# Nanobody binding to a DUF4268 domain

The target was a DUF4268 domain-containing protein from Bacillota. Its site centred on a sheet of strands, with flanking loops and part of a helix.

Target sequence: MKEAHEEGNSFANVNPSKSNWISGFFGISGFKINCVANFDFAMVELYLGKVKKEENKKAFDMLIRYKDDIEKALGVSLVWSREDDMKTSKISYKLNNVSIKNETDWLQMAKFHAEWSKKFYDVIVPYLRNF

Starting nanobody (VHH): EVQLQASGGGFVQPGGSLRLSCAASGSTFSNYAMGWFRQAPGKEREFVSAINAGGGGDSYYADSVKGRFTISRDNSKNTVYLQMNSLRAEDTATYYCAPLLFAVLNEEFGYWGQGTQVTVSS

Predicted starting complex, target first:
């Protein structure tokens, strides 16, 4: 069960646009969309992880100015984690009450990852292109 | 850079014990479930153990290590541990730690790193 989640194949088909996201951002290397799975939730996370900390914090601070617009476009509240003590910053959204322990949850988790990685890419990433 | 550093491996006789550490730097890993994996020469990488996100998360073990290995984490140190007891020759492998993320999303990492070698031999 968990081995299926840890192999790339079980999640490979849910995020085809991620390759384009990485290759399409000239000068924005280090920004990624992570799909997280664990025992209590699935999560999609915009990961601001450039080499220089100040670039990550500037990107985060720019994005949060549009927090209300972004959340309205997505229809949900997000978790905005500046992480002042760390190099990286993160913005995330969770699907609660699913677990990689439960094989019957795997399809729901994969669908969540596919839907919300695309939504993050379509709604949030354009702000980073204009940054 | 953000990196995962596994350490604590070594040479040990059958029945012996080792404790592995996996320290993360550059980013907070407390929201990730973390896993230990191992790979012997000529074999595919296999799952060993995982621990859930947070400080009091559940753990899970491959059948081959249940009762002998214990996974734990200290989120204040951004570190995951694997206590390996009653080691056997078949536990010989390079051990890696990684967050439980889709590999395609994290292909430019570091996450598998160099690993730490565990050799169990009489």
């Amino acid at each position: 069960m968990k081995e299926a989640h840890e192999e790339g194949n079980s999640f490979a088909n849910v995020n085809p646009s991620k390759s384009n996201w990485i290759s399409g951002f000239f000068g924005i290397s280090g920004f990624k969309i992570n799909c997280v799975a664990n025992f209590d939730f699935a999560m999609v996370e915009l990961y601001l992880g450039k080499v220089k900390k100040e670039e990550n914090k500037k990107a985060f601070d720019m994005l949060i100015r549009y927090k209300d617009d972004i959340e309205k476009a997505l229809g949900v509240s997000l978790v905005w984690s500046r992480e002042d003590d760390m190099k990286t910053s993160k913005i995330s959204y969770k699907l609660n009450n699913v677990s990689i322990k439960n094989e019957t949850d795997w399809l729901q988790m994969a669908k969540f990852h596919a839907e919300w990685s695309k939504k993050f890419y379509d709604v949030i990433v354009p702000y980073l292109r204009n940054f | 850079e953000v990196q995962l550093q596994a350490s604590g491996g070594g040479f040990v006789q059958p029945g012996g014990s080792l404790r592995l550490s996996c320290a993360a730097s550059g980013s907070t890993f407390s929201n990730y479930a973390m896993g230990w994996f191992r790979q012997a020469p000529g074999k595919e990488r296999e799952f060993v153990s995982a621990i859930n996100a947070g400080g009091g998360g559940d753990s899970y073990y491959a059948d081959s290590v249940k009762g002998r290995f214990t996974i734990s984490r200290d989120n204040s140190k951004n570190t995951v541990y694997l206590q390996m007891n009653s080691l056997r020759a078949e536990d010989t492998a390079t051990y890696y730690c990684a967050p439980l993320l889709f590999a395609v999303l994290n292909e430019e990492f570091g996450y598998w790193g160099q690993g730490t070698q565990v050799t169990v031999s009489s």

Residues are numbered sequentially along each chain, without an antibody numbering scheme, and belong to the nanobody unless marked as the target's. Each trial was made on, and compared with, the best design so far, called the parent. All structures and binding outcomes were computed, not measured.

## CDR1, CDR2 and the charged contacts

In trial 1, the predicted effect of D58F+S59A on affinity was detrimental. In CDR2, D58 had lain against target F39 and formed a salt bridge with target K101, while S59 had no lasting contact. The variant could not be placed reliably. Phenylalanine cannot form that bridge, a plausible cost, although neither replacement was tested alone.

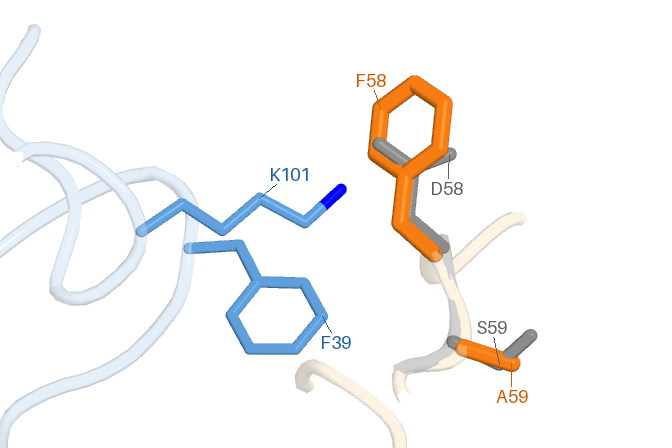
D58F+S59A on the parent's pose near target F39 and K101, with old side chains gray, new ones orange and target residues blue. Dashes in these pictures mark polar contacts in a single prediction; the description keeps to bonds found in a majority of the models.

Given S27N+N52D, the trial 2 variant was expected to fall short of the parent in binding. S27 in CDR1 had hydrogen-bonded to target T88 and K90, and N52 in CDR2 to target D40 and the backbone of target F39. No dependable pose emerged. Aspartate at 52 would face another acid and lack asparagine's donor group, which may have contributed.

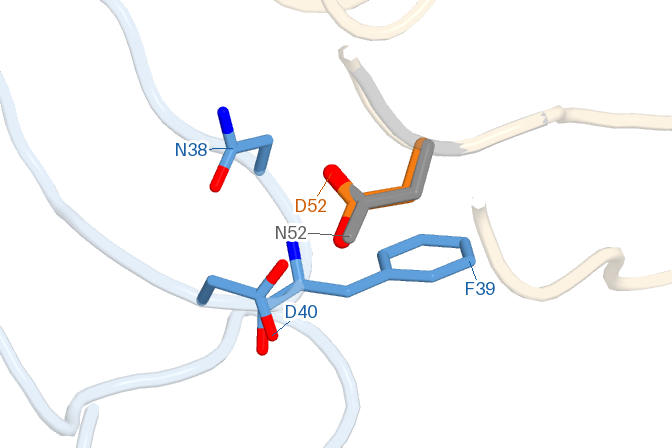
N52D on the parent's pose, with target N38, F39 and D40.

Predicted binding with T28F worsened in trial 3. T28 in CDR1 had hydrogen-bonded through its backbone to target K90, and the variant's placement was uncertain. Phenylalanine has the same backbone groups, so that contact alone did not explain the loss.

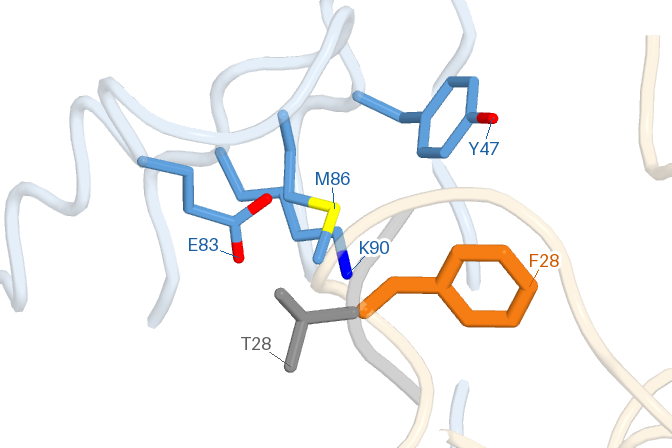
T28F on the parent's pose, with target Y47, E83, M86 and K90.

Carrying N31I+E108R, the trial 4 binder formed a weaker modelled interaction than the parent. N31 in CDR1 had only grazed the target, whereas E108 in CDR3 had formed a salt bridge with target K32. The variant found no clear pose. Arginine would turn that attraction into repulsion, though N31I may have shared the blame.

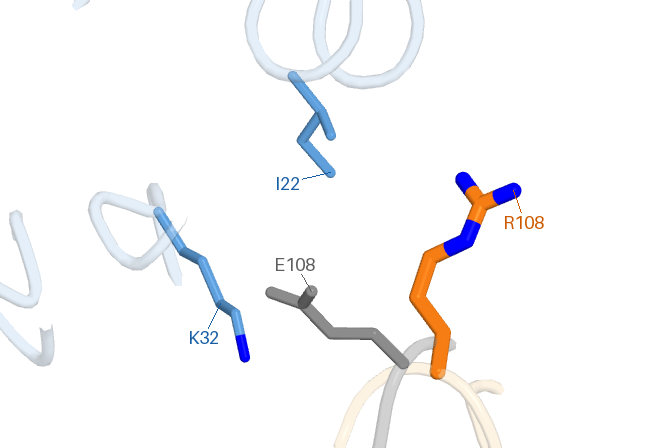
E108R on the parent's pose, with target I22 and K32.

The Y32W form in trial 5 was predicted to grip the target less tightly. Y32 in CDR1 had rested on target V36 and hydrogen-bonded to target E45. Tryptophan, which gave no reliable pose, is larger and lacks the hydroxyl, so it probably suited this partly polar spot less well.

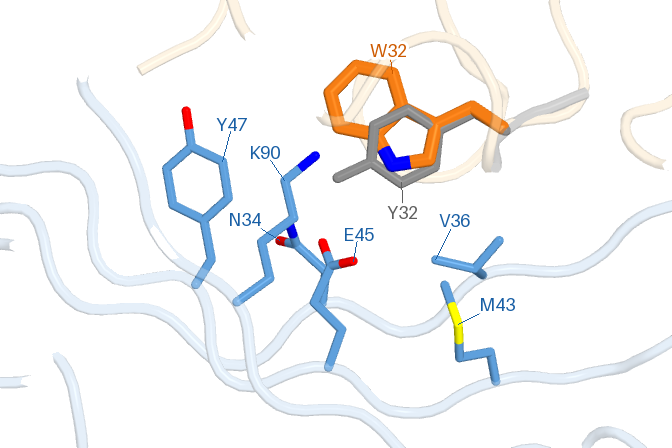
Y32W on the parent's pose, with target residues including V36, E45 and K90.

## CDR3 and the central strands

In trial 6, the expected effect of N106D+F109M on affinity was beneficial. N106 had brushed target N34, and F109 target K32. In a shifted pose, D106 lay against target K32 and M109 had no steady partner, while A50 and Y60 gained contact with target F39, and Y60 with target K101. An acid beside a lysine may have helped, but no salt bridge appeared and neither replacement was isolated. Both were carried forward.

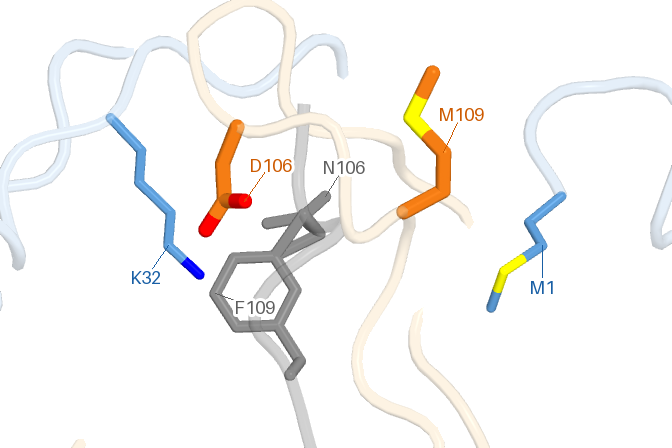
N106D+F109M, with the old binder laid onto the new pose near target M1 and K32.

Given L100Y, the trial 7 variant was expected to bind less well than the new parent. L100 had made a backbone-to-backbone hydrogen bond with target A37. The variant's pose was unresolved, perhaps because the larger ring disturbed that close approach.

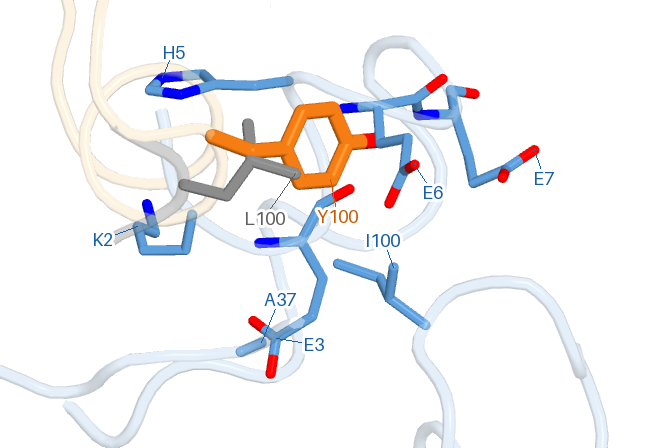
L100Y on the parent's pose, with target residues including H5, A37 and I100.

Computed binding with E107L worsened in trial 8. E107 had held no consistent contact, and the variant lacked a trustworthy pose, so the contacts offered no explanation.

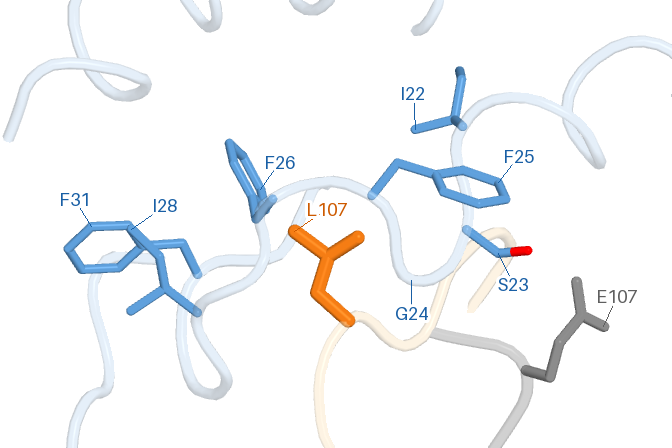
E107L on the parent's pose, with target residues including G24, F25, F26 and I28.

## The F39 loop, the C35 strand and the K90 edge

Carrying A50L, the trial 9 binder formed a stronger predicted interaction and became the parent. Both residues touched target F39 from CDR2, but leucine offers the ring more nonpolar surface, a likely reason for the gain. The pose shifted, bringing N31 against target F41, A53 against target N38 and F102 against target H5. The Y60 contacts and the L100 backbone bond were lost.

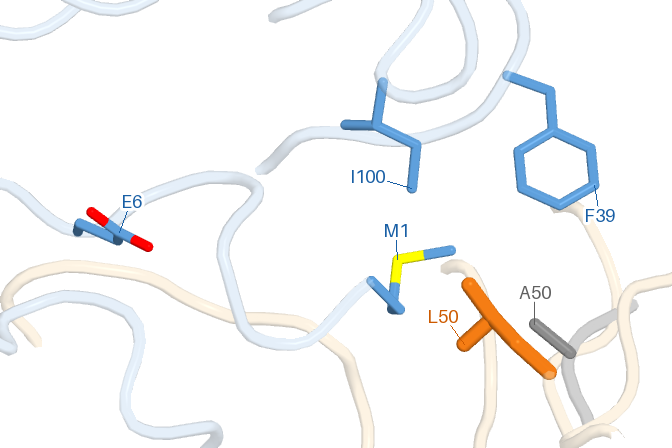
A50L with target M1, E6, F39 and I100.

The F102S+D106I form in trial 10 was predicted to grip far less tightly. F102 had nestled against target H5, C35, A37 and H113, with a backbone bond to target C35, and D106 had touched target K32. No credible pose remained. Serine would remove most of the packing surface at 102, and isoleucine the polarity at 106; either could have mattered.

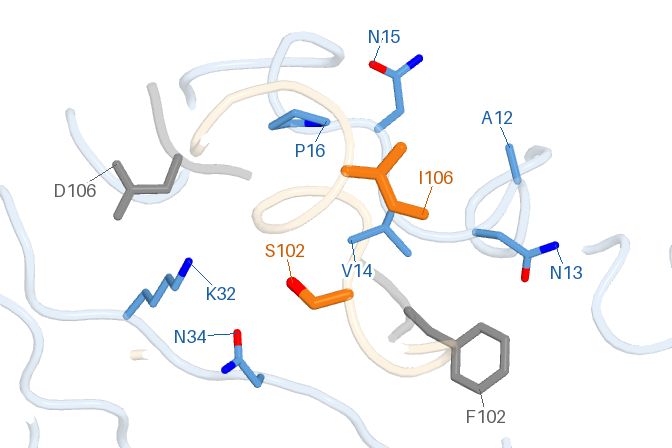
F102S+D106I on the parent's pose, with target residues including V14, K32 and N34.

In trial 11, the modelled effect of N31I+F102L on affinity was detrimental. N31 had by then gained a backbone bond to target N38 alongside its contact with target F41, but I31 only skimmed that surface. L102 kept the backbone bond to target C35 without phenylalanine's packing. New contacts in the shifted pose, from F47 to target F11 and A12 and from L50 to target F11, apparently did not compensate.

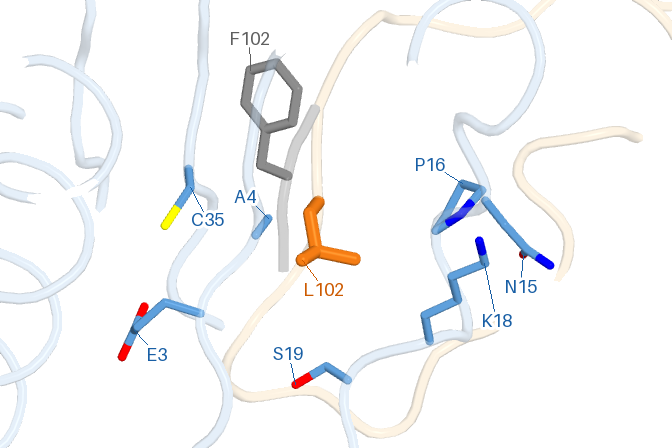
F102L with target residues including N15, P16 and C35.

Given T28I+A98G, the trial 12 variant was expected to fall far short of the parent. I28 lost the backbone bond to target K90, and position 98 in CDR3 had no stable contact before or after. As the pose moved, CDR1 also lost its backbone bonds to target K87 and N38, while L50 reached target I100 and D58 target K101. Together with T28F, this suggested that larger hydrophobic residues were a poor fit at 28, although glycine may also have loosened the base of CDR3.

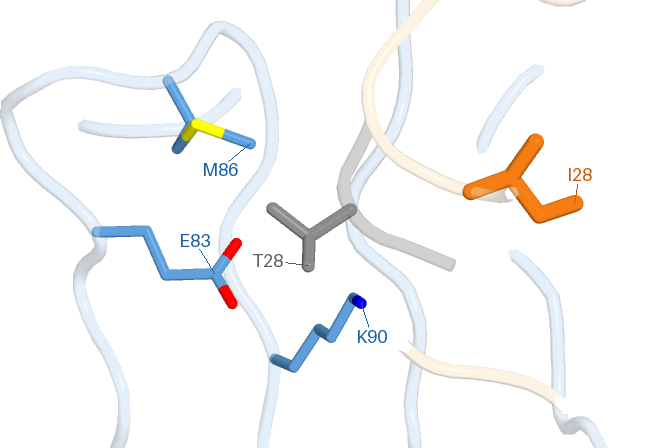
T28I with target E83, M86 and K90.

## CDR3 around target I33

Predicted binding with D106S improved in trial 13, and the replacement was kept. Serine touched target K32 as aspartate had, so a negative charge was evidently unnecessary there. The pose shifted and added backbone hydrogen bonds from A103 to target C35, L105 to target I33 and G26 to target T88. The small side chain may have let CDR3 settle along the target strand.

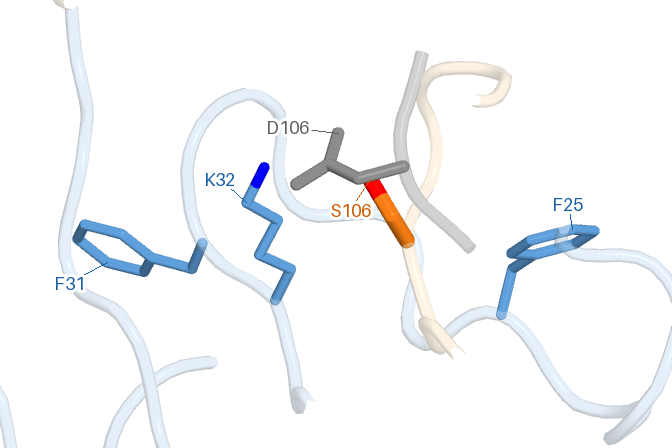
D106S, with the old binder laid onto the new pose near target F25, F31 and K32.

Carrying L105I, the trial 14 binder formed a modelled interaction that roughly matched the parent's. Isoleucine kept the packing and backbone bond with target I33, but touched target M1 and F26 in place of target I22. Framework W112 lost contact with target N15. Either aliphatic shape seemed acceptable, and the parent stayed unchanged.

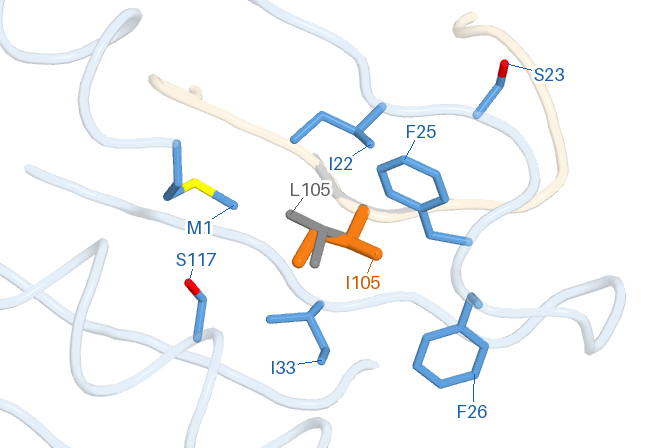
L105I with target residues including M1, I22, F26 and I33.

The F102L+E107D form in trial 15 was predicted to grip more tightly and became the parent. L102 kept the backbone bond to target C35 and the contacts with target A37 and H113, losing the one with target I100. E107 had merely touched target G27, whereas D107 tucked into that loop and hydrogen-bonded to the backbone of target F25, F26, G27 and I28. A short carboxylate is well suited to a cluster of backbone NH groups, making E107D the likelier contributor, though it was never tested alone.

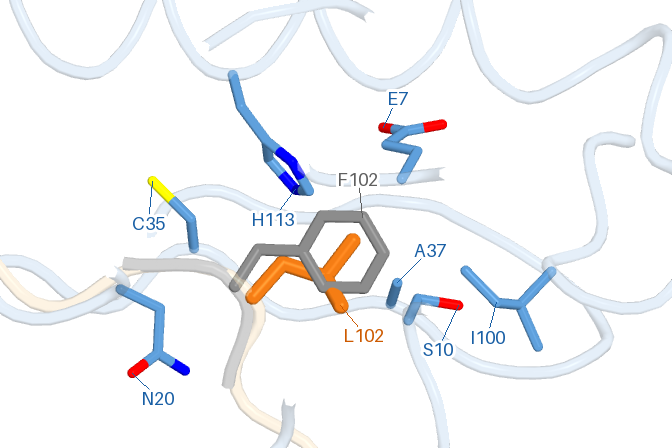
F102L with target residues including C35, A37, I100 and H113.

In trial 16, the expected effect of L101G+D107E on affinity was strongly detrimental. L101 had covered target N34 and V36, and D107 had held the backbone of the target loop. The variant could not be positioned with confidence. Glycine would strip away packing and add flexibility, while the longer glutamate might overreach the loop; their separate costs were unknown.

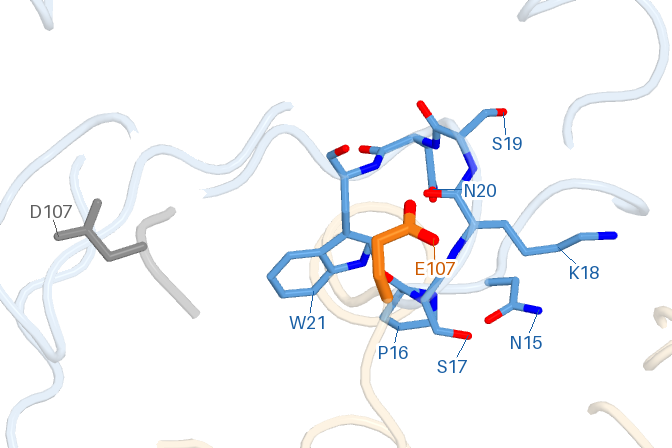
D107E on the parent's pose, with target residues including N15, K18 and W21.

## The whole interface

The best design came from trial 15 and was predicted to bind far better than the start, with a confidently modelled interface. It carried A50L+F102L+N106S+E107D+F109M, position 106 having passed through aspartate.

Final nanobody: EVQLQASGGGFVQPGGSLRLSCAASGSTFSNYAMGWFRQAPGKEREFVSLINAGGGGDSYYADSVKGRFTISRDNSKNTVYLQMNSLRAEDTATYYCAPLLLAVLSDEMGYWGQGTQVTVSS

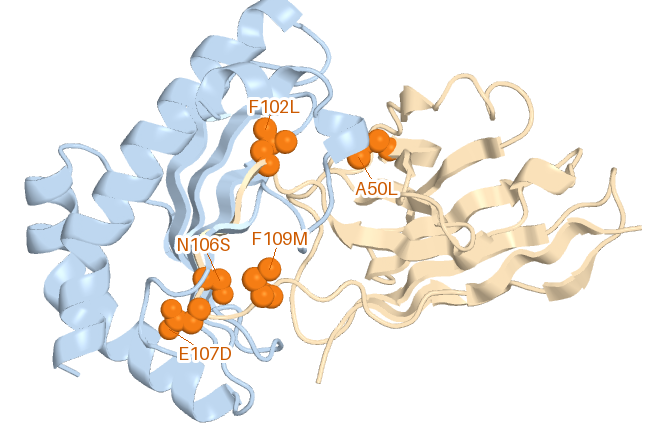
The final complex, with the target pale blue, the binder pale orange and side chains that differ from the start as orange spheres.

The predictions favored a CDR3 that paired its backbone with target I33 and C35. They favored hydrophobic side chains at 100 to 102, leucine or isoleucine at 105, a small serine at 106 and aspartate at 107 against the backbone of target F25 to I28. In CDR2, they favored leucine at 50 beside target F11 and F39, with N52 bonding to target D40. In CDR1, they favored keeping S27, T28, N31 and Y32 along target N38, E45, T88 and K90.

Predicted binding suffered from larger rings at 32 and 100, hydrophobic replacements at 28, and leucine at 107. On the less certain evidence of paired replacements, the predictions also argued against very small residues at 101 and 102, isoleucine at 31, an acid at 52, and giving up the acids at 58 and 108.